The target is a DUF4279 domain-containing protein from an Acidobacteriota bacterium.

Target sequence: MQNADTWYAYFHVRGSFAPDDVTRRVGVTPTKTAMEGDAIGTTSKSRPCSLWALHSRLGGSAPLDEHVKDVLDQLDSNKAAFGELSRELGGTMQLVGYFRDVSPGVHFDLEIVRRIAEYGLCIDCDFYNC

Starting nanobody, numbered sequentially along its chain: EVQLQASGGGFVQPGGSLRLSCAASGATFIGYAVGWFRQAPGKEREFVSAIDRPRYNDHYYADSVKGRFTISRDNSKNTVYLQMNSLRAEDTATYYCAWDFDIWTLEDADYWGQGTQVTVSS

Predicted complex (target, then binder):
């Protein structure tokens, strides 16, 4: 069993789009994409919407705020395009954390909060006590 | 380093059952989607079953295994299981587990286990 808290974060948009169009628009290679209508194998289920996602480059032992900072740094490569994309498709900063026994606190400096707001990002948190 | 260990394969007669396990070490995957894939010699790897992140709690099965296989997870053991019942010769393959943050990207998952061999023969 892992004893240390682990974290990751990513920017994503979901919606009706071709992921390659988003890549061309922002000029950044995503870490994961999925296409609306894709099936899992031979199942009858198909993906309800496309996904374009860009993860932090840091390892899981890095603090959560450093993951968020790294994602924002990647978006900064094309602030105008990511800002427009985010406002158009409801861009989200996804936070994910795993902790054991003691619930950790998280803190974001004002500068990070300001940058999230300037990109028009929602924040979504998936935290797991494990 | 993250390690995935698939186990539980073996030799079984048609109609028999096996339970595969995929356990993670080096990281916890409670919040990940997990899938099973299989590959027979000379064939492409194919999807078998997947279980979504706990937030969504969906289960998926390939049509060829639906009703015979059941996927489940035990978060306390950081392990996912595939219960395989009513096994047939065409289920013979090496079975692999894969874990990713999104169920729809499992075919390109970041983490893959070593395979475990399942052989169904009379």
């Amino acid at each position: 069993m892992q004893n240390a808290d682990t974290w990751y974060a990513y920017f994503h948009v979901r919606g009706s789009f071709a992921p390659d169009d988003v890549t061309r628009r922002v000029g950044v290679t995503p870490t994961k994409t999925a296409m609306e209508g894709d099936a899992i194998g031979t199942t009858s289920k198909s993906r309800p919407c496309s996904l374009w996602a860009l993860h932090s480059r840091l390892g899981g032992s890095a603090p959560l705020d450093e993951h968020v900072k790294d994602v924002l740094d990647q978006l900064d490569s094309n602030k105008a395009a990511f800002g427009e994309l985010s406002r158009e498709l409801g861009g989200t900063m996804q936070l994910v954390g795993y902790f054991r026994d003691v619930s950790p606190g998280v803190h974001f400096d004002l500068e990070i909060v300001r940058r999230i707001a300037e990109y028009g990002l929602c924040i979504d948190c998936d935290f797991y006590n494990c | 380093e993250v390690q995935l260990q698939a186990s539980g394969g073996g030799f079984v007669q048609p109609g028999g059952s096996l339970r595969l396990s995929c356990a993670a070490s080096g990281a916890t995957f409670i919040g990940y989607a997990v899938g099973w894939f299989r590959q027979a010699p000379g064939k492409e790897r194919e999807f078998v079953s997947a279980i979504d992140r706990p937030r969504y709690n969906d289960h998926y099965y390939a049509d060829s295994v639906k009703g015979r296989f059941t996927i489940s997870r035990d978060n306390s053991k950081n392990t996912v299981y595939l219960q395989m019942n009513s096994l047939r010769a065409e289920d013979t393959a090496t079975y692999y587990c894969a874990w990713d943050f999104d169920i729809w990207t499992l075919e390109d998952a970041d983490y893959w286990g070593q395979g475990t061999q399942v052989t169904v023969s009379s």

All structures and changes in binding described here are computed predictions, and none has been checked by measurement.

The first step is p.Gly31Ile, in CDR1, and its predicted effect on binding, judged against the starting design, is an improvement. The starting nanobody cannot be placed reliably on the target, whereas the variant settles with Ile31 against target Tyr8, Val96, Tyr98 and Tyr128. A branched hydrocarbon plausibly fills this largely aromatic patch as glycine cannot. The variant becomes the template, the best design so far, on which further swaps are made.

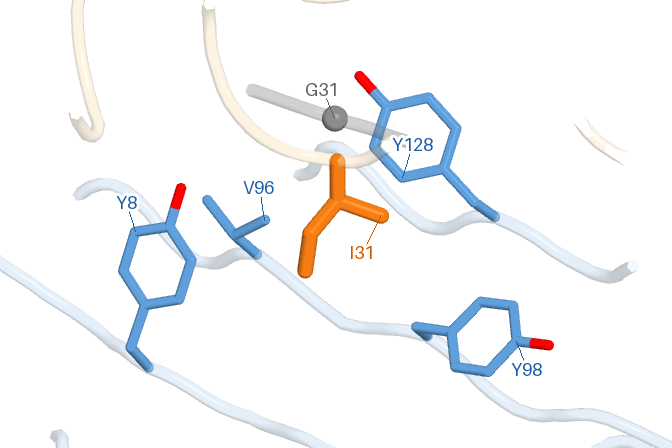
The p.Gly31Ile swap beside target Tyr8, Val96, Tyr98 and Tyr128, with the old residue in gray, the new in orange and the target's in blue. Each close-up shows one of several predicted models, with close polar atoms joined by dashes; the text counts only contacts that most of the models share.

In CDR3, p.Phe101His is predicted to be strongly unfavorable for binding. The template's Phe101 rests on target strand residues Tyr8, Tyr10, Lys32, Leu51, Ala53 and His55, but with histidine no dependable complex emerges. The smaller, more polar ring is probably a poor substitute on this mostly nonpolar surface. Phe101 stays.

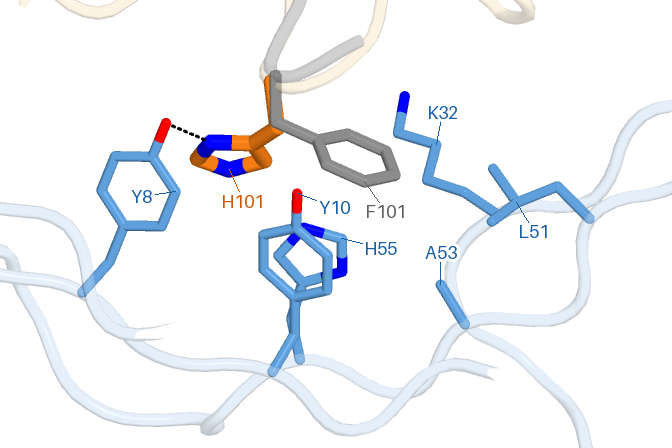
The p.Phe101His swap among target Tyr8, Tyr10, Lys32, Leu51, Ala53 and His55.

After p.Thr28Pro, in CDR1, the predicted affinity is much higher. Threonine lies against target Tyr98; proline keeps that contact and reaches target Asn3 and Thr6, while the binder's Ile31 gains target Gly97. Proline offers a nonpolar ring and restricts the backbone, so it may hold the loop in a shape that fits. The swap joins the template.

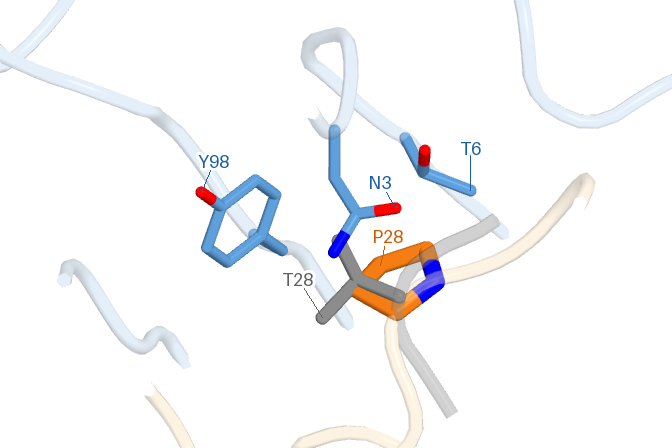
The p.Thr28Pro swap with target Asn3, Thr6 and Tyr98.

The p.Ile31Pro + p.Arg53Asn + p.Asp108Asn variant's affinity is expected to sink below the template's. Pro31 gives up isoleucine's packing and its backbone hydrogen bond to target Tyr8. In CDR2, Arg53 hydrogen-bonds to target Tyr8, leans on Val96 and forms a salt bridge with Asp126, whereas Asn53 only hydrogen-bonds to target Tyr128. In CDR3, Asn108 loses a backbone hydrogen bond to target Lys32. New contacts elsewhere, including some with target Ile40, apparently fail to compensate. No single swap can be blamed, and none is kept.

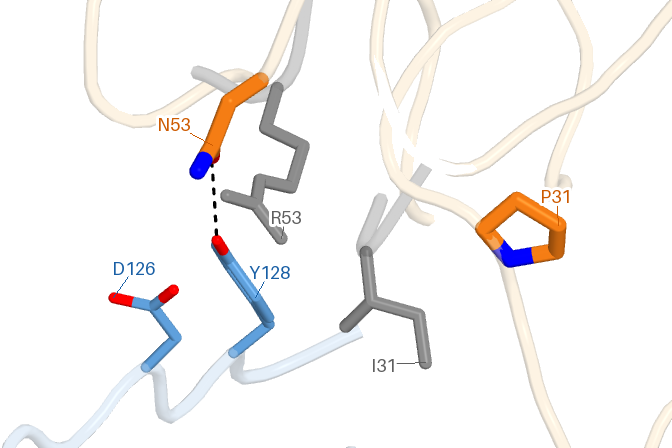
The p.Ile31Pro + p.Arg53Asn swaps near target Asp126 and Tyr128, with the old binder laid onto the new pose.

The computed effect of p.Glu107Ala, judged against the template, is neutral. This CDR3 glutamate hydrogen-bonds to the backbone of target Gly41, and alanine makes no lasting contact. The bond seems to be worth little, perhaps because water serves the target loop equally well. The template retains Glu107.

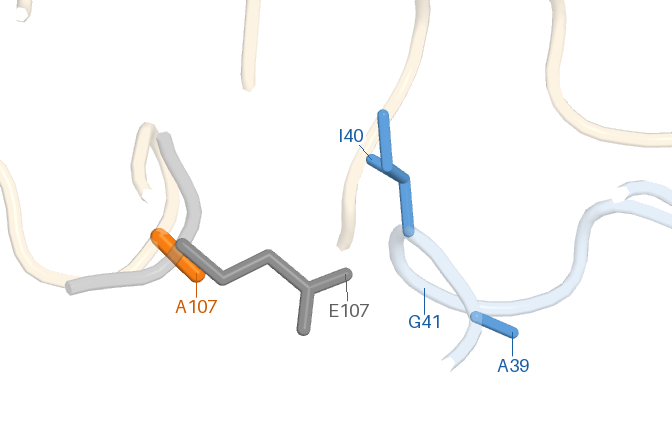
The p.Glu107Ala swap next to target Ala39, Ile40 and Gly41.

Also in CDR3, p.Trp104Arg is modelled as highly unfavorable for binding. Trp104 lies along a target loop, touching Ile40, Ser46, Arg47 and Pro48, and the arginine variant finds no convincing placement. Losing the broad indole surface and bringing a positive charge toward target Arg47 could both contribute. The swap is discarded.

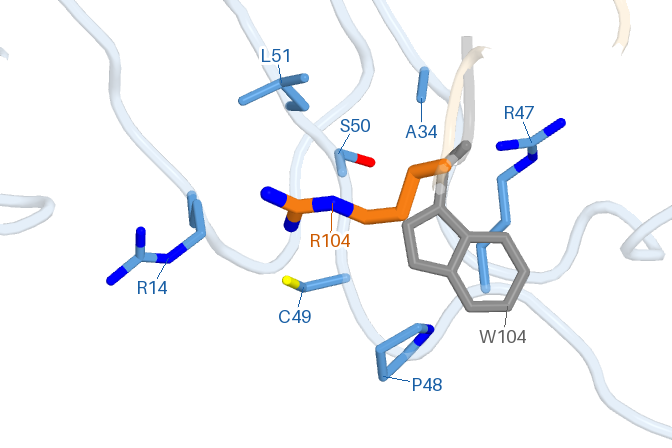
The p.Trp104Arg swap with target Arg14, Ala34, Arg47, Pro48 and Leu51.

After p.Arg55Asn, in CDR2, the computed affinity is lower. Arg55 forms a salt bridge with target Asp124, hydrogen-bonds to the Cys125 backbone and rests on Asp126. Asparagine keeps the position's backbone hydrogen bond to target Tyr128 and adds bonds to Asp126 and Tyr128. In this setting, the neutral contacts seem not to repay the loss of a positive charge beside acidic residues. The template is unchanged.

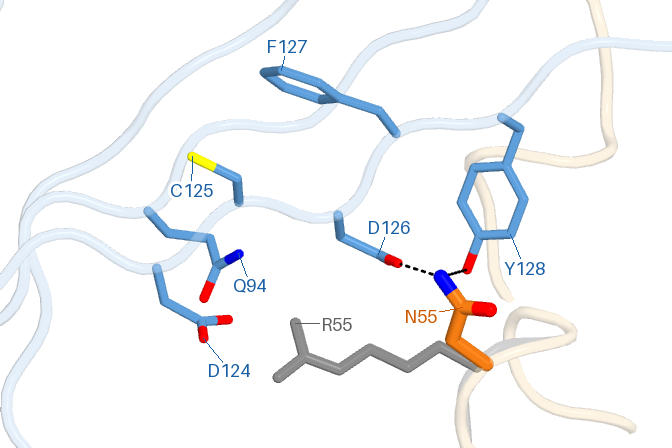
The p.Arg55Asn swap facing target Gln94 and Asp124 through Tyr128.

At the same position, the p.Arg55Glu variant's predicted affinity falls far below the template's. Glutamate hydrogen-bonds to target Tyr128, but it loses the salt bridge and sets a negative charge near target Asp126. The binder's Pro28 and Ile31 also shed contacts. Repulsion would explain why reversing the charge costs more than removing it, and the swap is dropped.

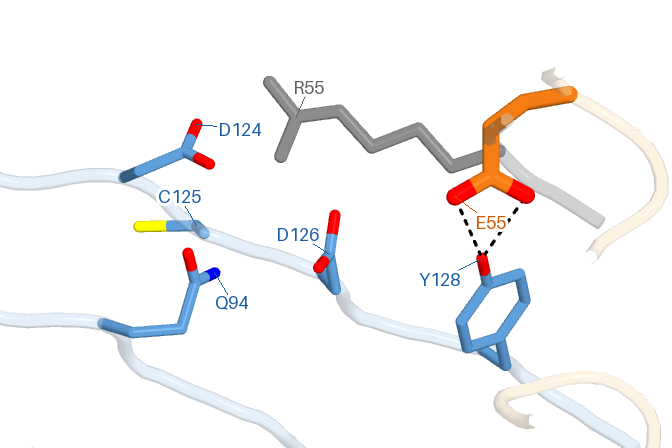
The p.Arg55Glu swap near target Asp124, Cys125, Asp126 and Tyr128.

Back in CDR1, the predicted effect of p.Pro28Ile is a reduction in binding. Isoleucine touches target Tyr98 but misses Asn3 and Thr6, just as threonine does. This suggests that proline's shape matters more here than hydrophobicity alone. Pro28 remains.

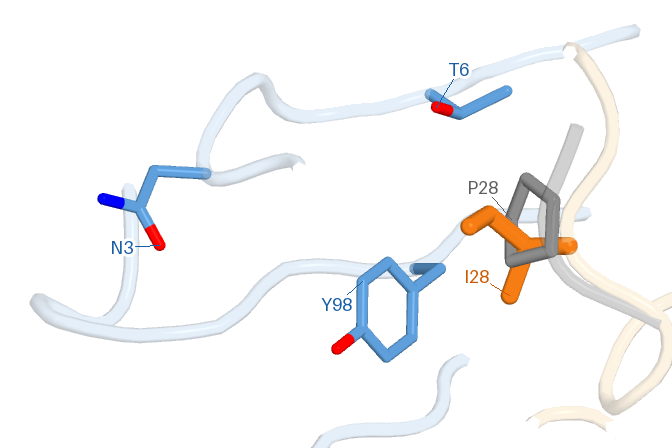
The p.Pro28Ile swap with target Asn3, Thr6 and Tyr98.

The nearby swap p.Ile30Leu is computed to be very unfavorable. Ile30 sits against target Tyr98 and Tyr128, while leucine trades Tyr128 for Cys130. The disturbance spreads, as binder Pro28, Ile31 and Arg53 lose target Asn3, Gly97 and Val96, respectively. Because the side chains are isomers, the position of the branch is the likely cause. The template keeps isoleucine.

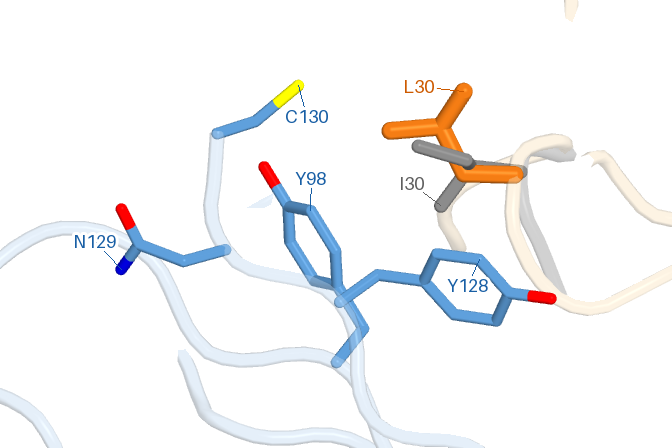
The p.Ile30Leu swap beside target Tyr98, Tyr128, Asn129 and Cys130.

After p.Ile31Pro + p.Arg53Gly + p.Trp104Tyr, which alters each CDR, the modelled affinity is much lower. Tyr104 preserves tryptophan's loop contacts and adds target Lys45, but Pro31 and Gly53 make no persistent contact, and the nanobody shifts. The loss of their hold around target Tyr8 and Val96 is a plausible cause, although this step cannot separate the swaps. All are set aside.

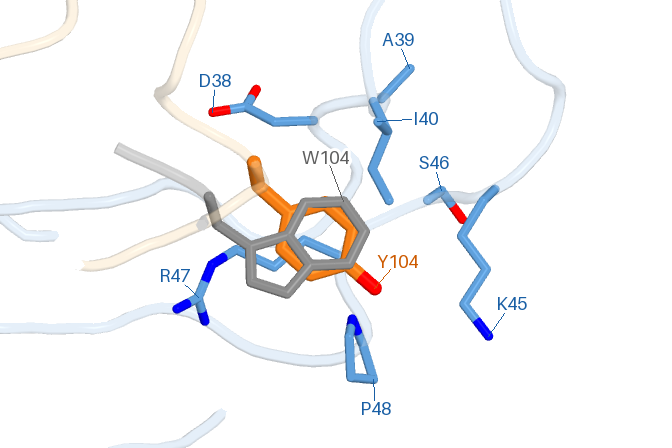
The p.Trp104Tyr swap against target Ile40, Lys45, Ser46, Arg47 and Pro48.

The p.Ala27Tyr + p.Ile31Trp + p.Trp104Thr variant's affinity is expected to drop well below the template's. Binder Ala27 only grazes target Asn3, whereas Ile31 and Trp104 are closely packed. Tryptophan may be too bulky for position 31, and threonine too small to cover the target loop, but the variant yields no trustworthy complex in which to check. The template stands.

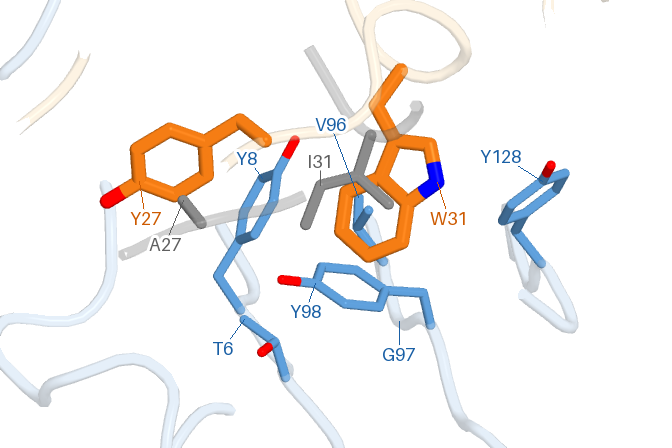
The p.Ala27Tyr + p.Ile31Trp swaps with target Thr6, Tyr8, Val96, Tyr98 and Tyr128.

Within CDR3, the predicted effect of p.Ile103Leu + p.Thr105Tyr + p.Asp110Glu is a large reduction in binding. In the template, Ile103 has no stable target partner, Thr105 leans on target Lys32, and Asp110 merely brushes that lysine. These modest contacts do not explain why the variant can no longer be placed with confidence. It is not carried forward.

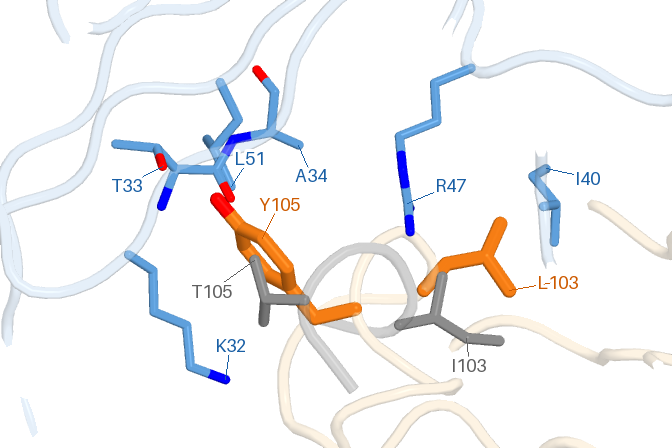
The p.Ile103Leu + p.Thr105Tyr swaps near target Lys32, Ala34, Ile40, Arg47 and Leu51.

The combination p.Ile31Leu + p.Pro54His + p.Asp100Leu is strongly unfavorable for predicted binding. It reshapes the binder's side chain at 31, replaces a CDR2 proline resting on target Tyr128, and removes a CDR3 salt bridge to target Lys32. Any of these might account for the lack of a well-defined complex, and the template takes none of them.

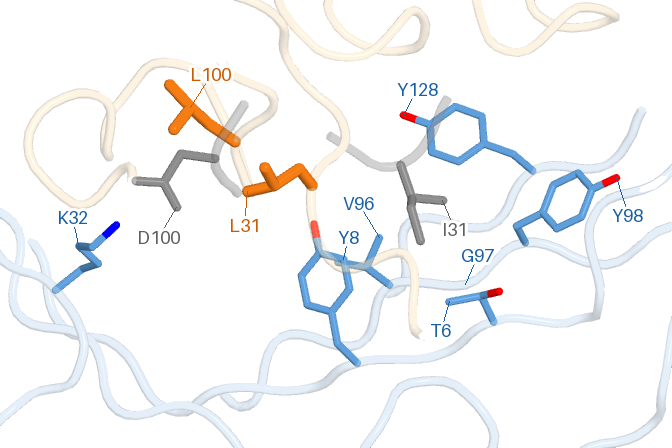
The p.Ile31Leu + p.Asp100Leu swaps near target Tyr8, Lys32, Val96 and Tyr98, with the variant laid onto the earlier design's pose.

After p.Pro28Ser + p.Arg53Met + p.Phe101Leu, the computed affinity is far lower. Serine lacks the ring that meets target Asn3, Thr6 and Tyr98, methionine cannot form a salt bridge with target Asp126, and leucine offers no aromatic face to target Tyr8 and Tyr10. The variant's placement is uncertain, as is each swap's share of the loss. The template is retained.

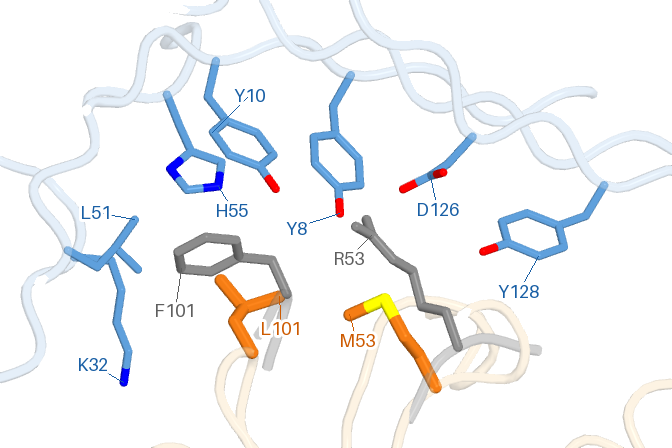
The p.Arg53Met + p.Phe101Leu swaps among target Tyr8, Tyr10, Leu51, His55 and Asp126.

The p.Ile31Asn + p.Asp102Phe + p.Glu107Trp variant's modelled affinity sinks far below the template's. Binder Asp102 forms salt bridges with target Arg14 and Arg47, which phenylalanine cannot do. Asn31 brings a polar amide to a hydrophobic site, and Trp107 adds bulk where glutamate meets target Gly41. No reliable structure shows which mismatch matters most, and the swaps are rejected.

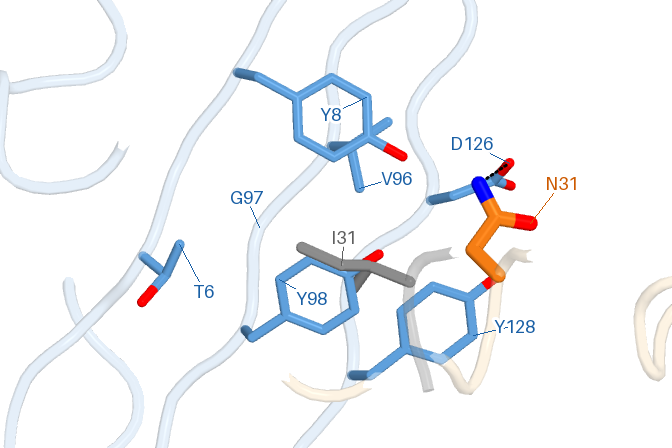
The p.Ile31Asn swap with target Thr6, Tyr8, Val96, Tyr98 and Tyr128.

Judged against the template, the effect of p.Pro28Ile + p.Arg53Asn + p.Trp104Tyr is a predicted reduction in binding. Ile28 only skims target Thr6 and Tyr8, and Asn53 keeps none of arginine's contacts. Tyr104 spreads toward target Asp38, Ala39 and Lys45 but leaves Pro48. The nanobody moves, and its Ile31 loses the hydrogen bond to target Tyr8. Losses in CDR1 and CDR2 may outweigh the new CDR3 contacts, and the template is left as it is.

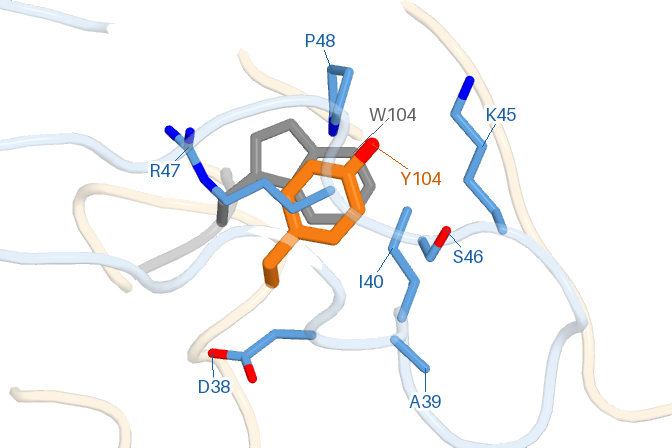
The p.Trp104Tyr swap beside target Asp38 through Ile40 and Lys45 through Pro48.

The combination p.Phe29Leu + p.Arg55Asn + p.Tyr56Asn is predicted to be favorable for binding. Position 29, in CDR1, has no lasting target contact before or after. In CDR2, Asn55 gives up the salt bridge to target Asp124 but nestles against Asp126 and Tyr128, hydrogen-bonding to both. Asn56 loses tyrosine's glancing contacts with target Gln94, Asp124 and Asp126. Elsewhere, binder Glu107 gains a salt bridge with target Arg47, and binder Ile30 leaves target Tyr98. Since p.Arg55Asn alone lowers predicted affinity, the gain appears to depend on one or both companion swaps, though the contacts do not show how. All three enter the template.

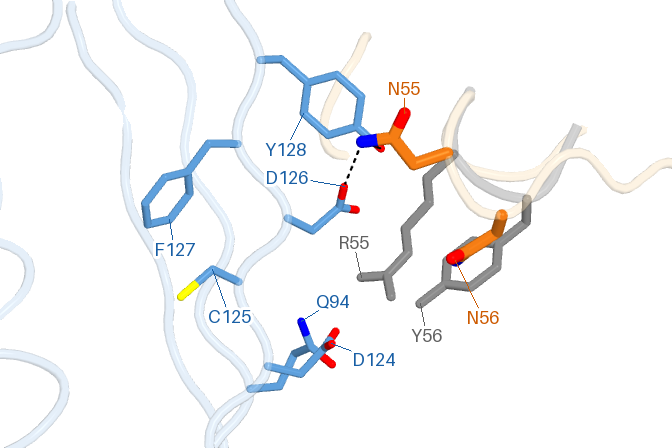
The p.Arg55Asn + p.Tyr56Asn swaps facing target Gln94 and Asp124 through Tyr128.

The best design overall therefore carries p.Thr28Pro + p.Phe29Leu + p.Gly31Ile + p.Arg55Asn + p.Tyr56Asn. Its interface is modelled with confidence, and its predicted binding is far better than that of the starting nanobody.

Final sequence: EVQLQASGGGFVQPGGSLRLSCAASGAPLIIYAVGWFRQAPGKEREFVSAIDRPNNNDHYYADSVKGRFTISRDNSKNTVYLQMNSLRAEDTATYYCAWDFDIWTLEDADYWGQGTQVTVSS

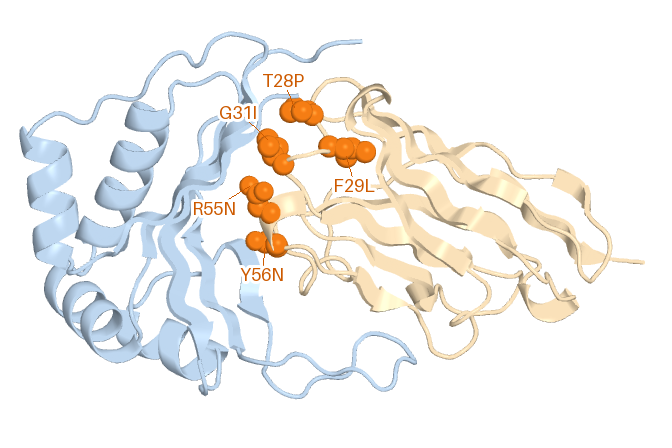
The whole final complex, with the target in pale blue, the binder in pale orange and the side chains that differ from the start as orange spheres.

The predictions favor a binder that covers the target's tyrosine-rich strands with closely fitted nonpolar side chains. In CDR1, this means Ile31 on target Tyr8, Val96, Tyr98 and Tyr128, supported by a rigid Pro28 and a beta-branched Ile30. In CDR3, it means the aromatic Phe101 near target Tyr8, Tyr10 and Leu51, with the broad ring of Trp104 on the target loop bearing Ile40, Arg47 and Pro48.

Around these anchors, the favored design matches charges, pairing binder Arg53, Asp100 and Asp102 with target Asp126, Lys32 and Arg14, respectively, although no step tests those pairs singly. Binder position 55 prefers arginine as a lone choice but does well with asparagine alongside Leu29 and Asn56, and position 107 tolerates alanine in the template where it is tried. The predictions argue against an acidic side chain near target Asp126, histidine at 101, arginine at 104 and even leucine at 30, and every combination that replaces Ile31 fares worse.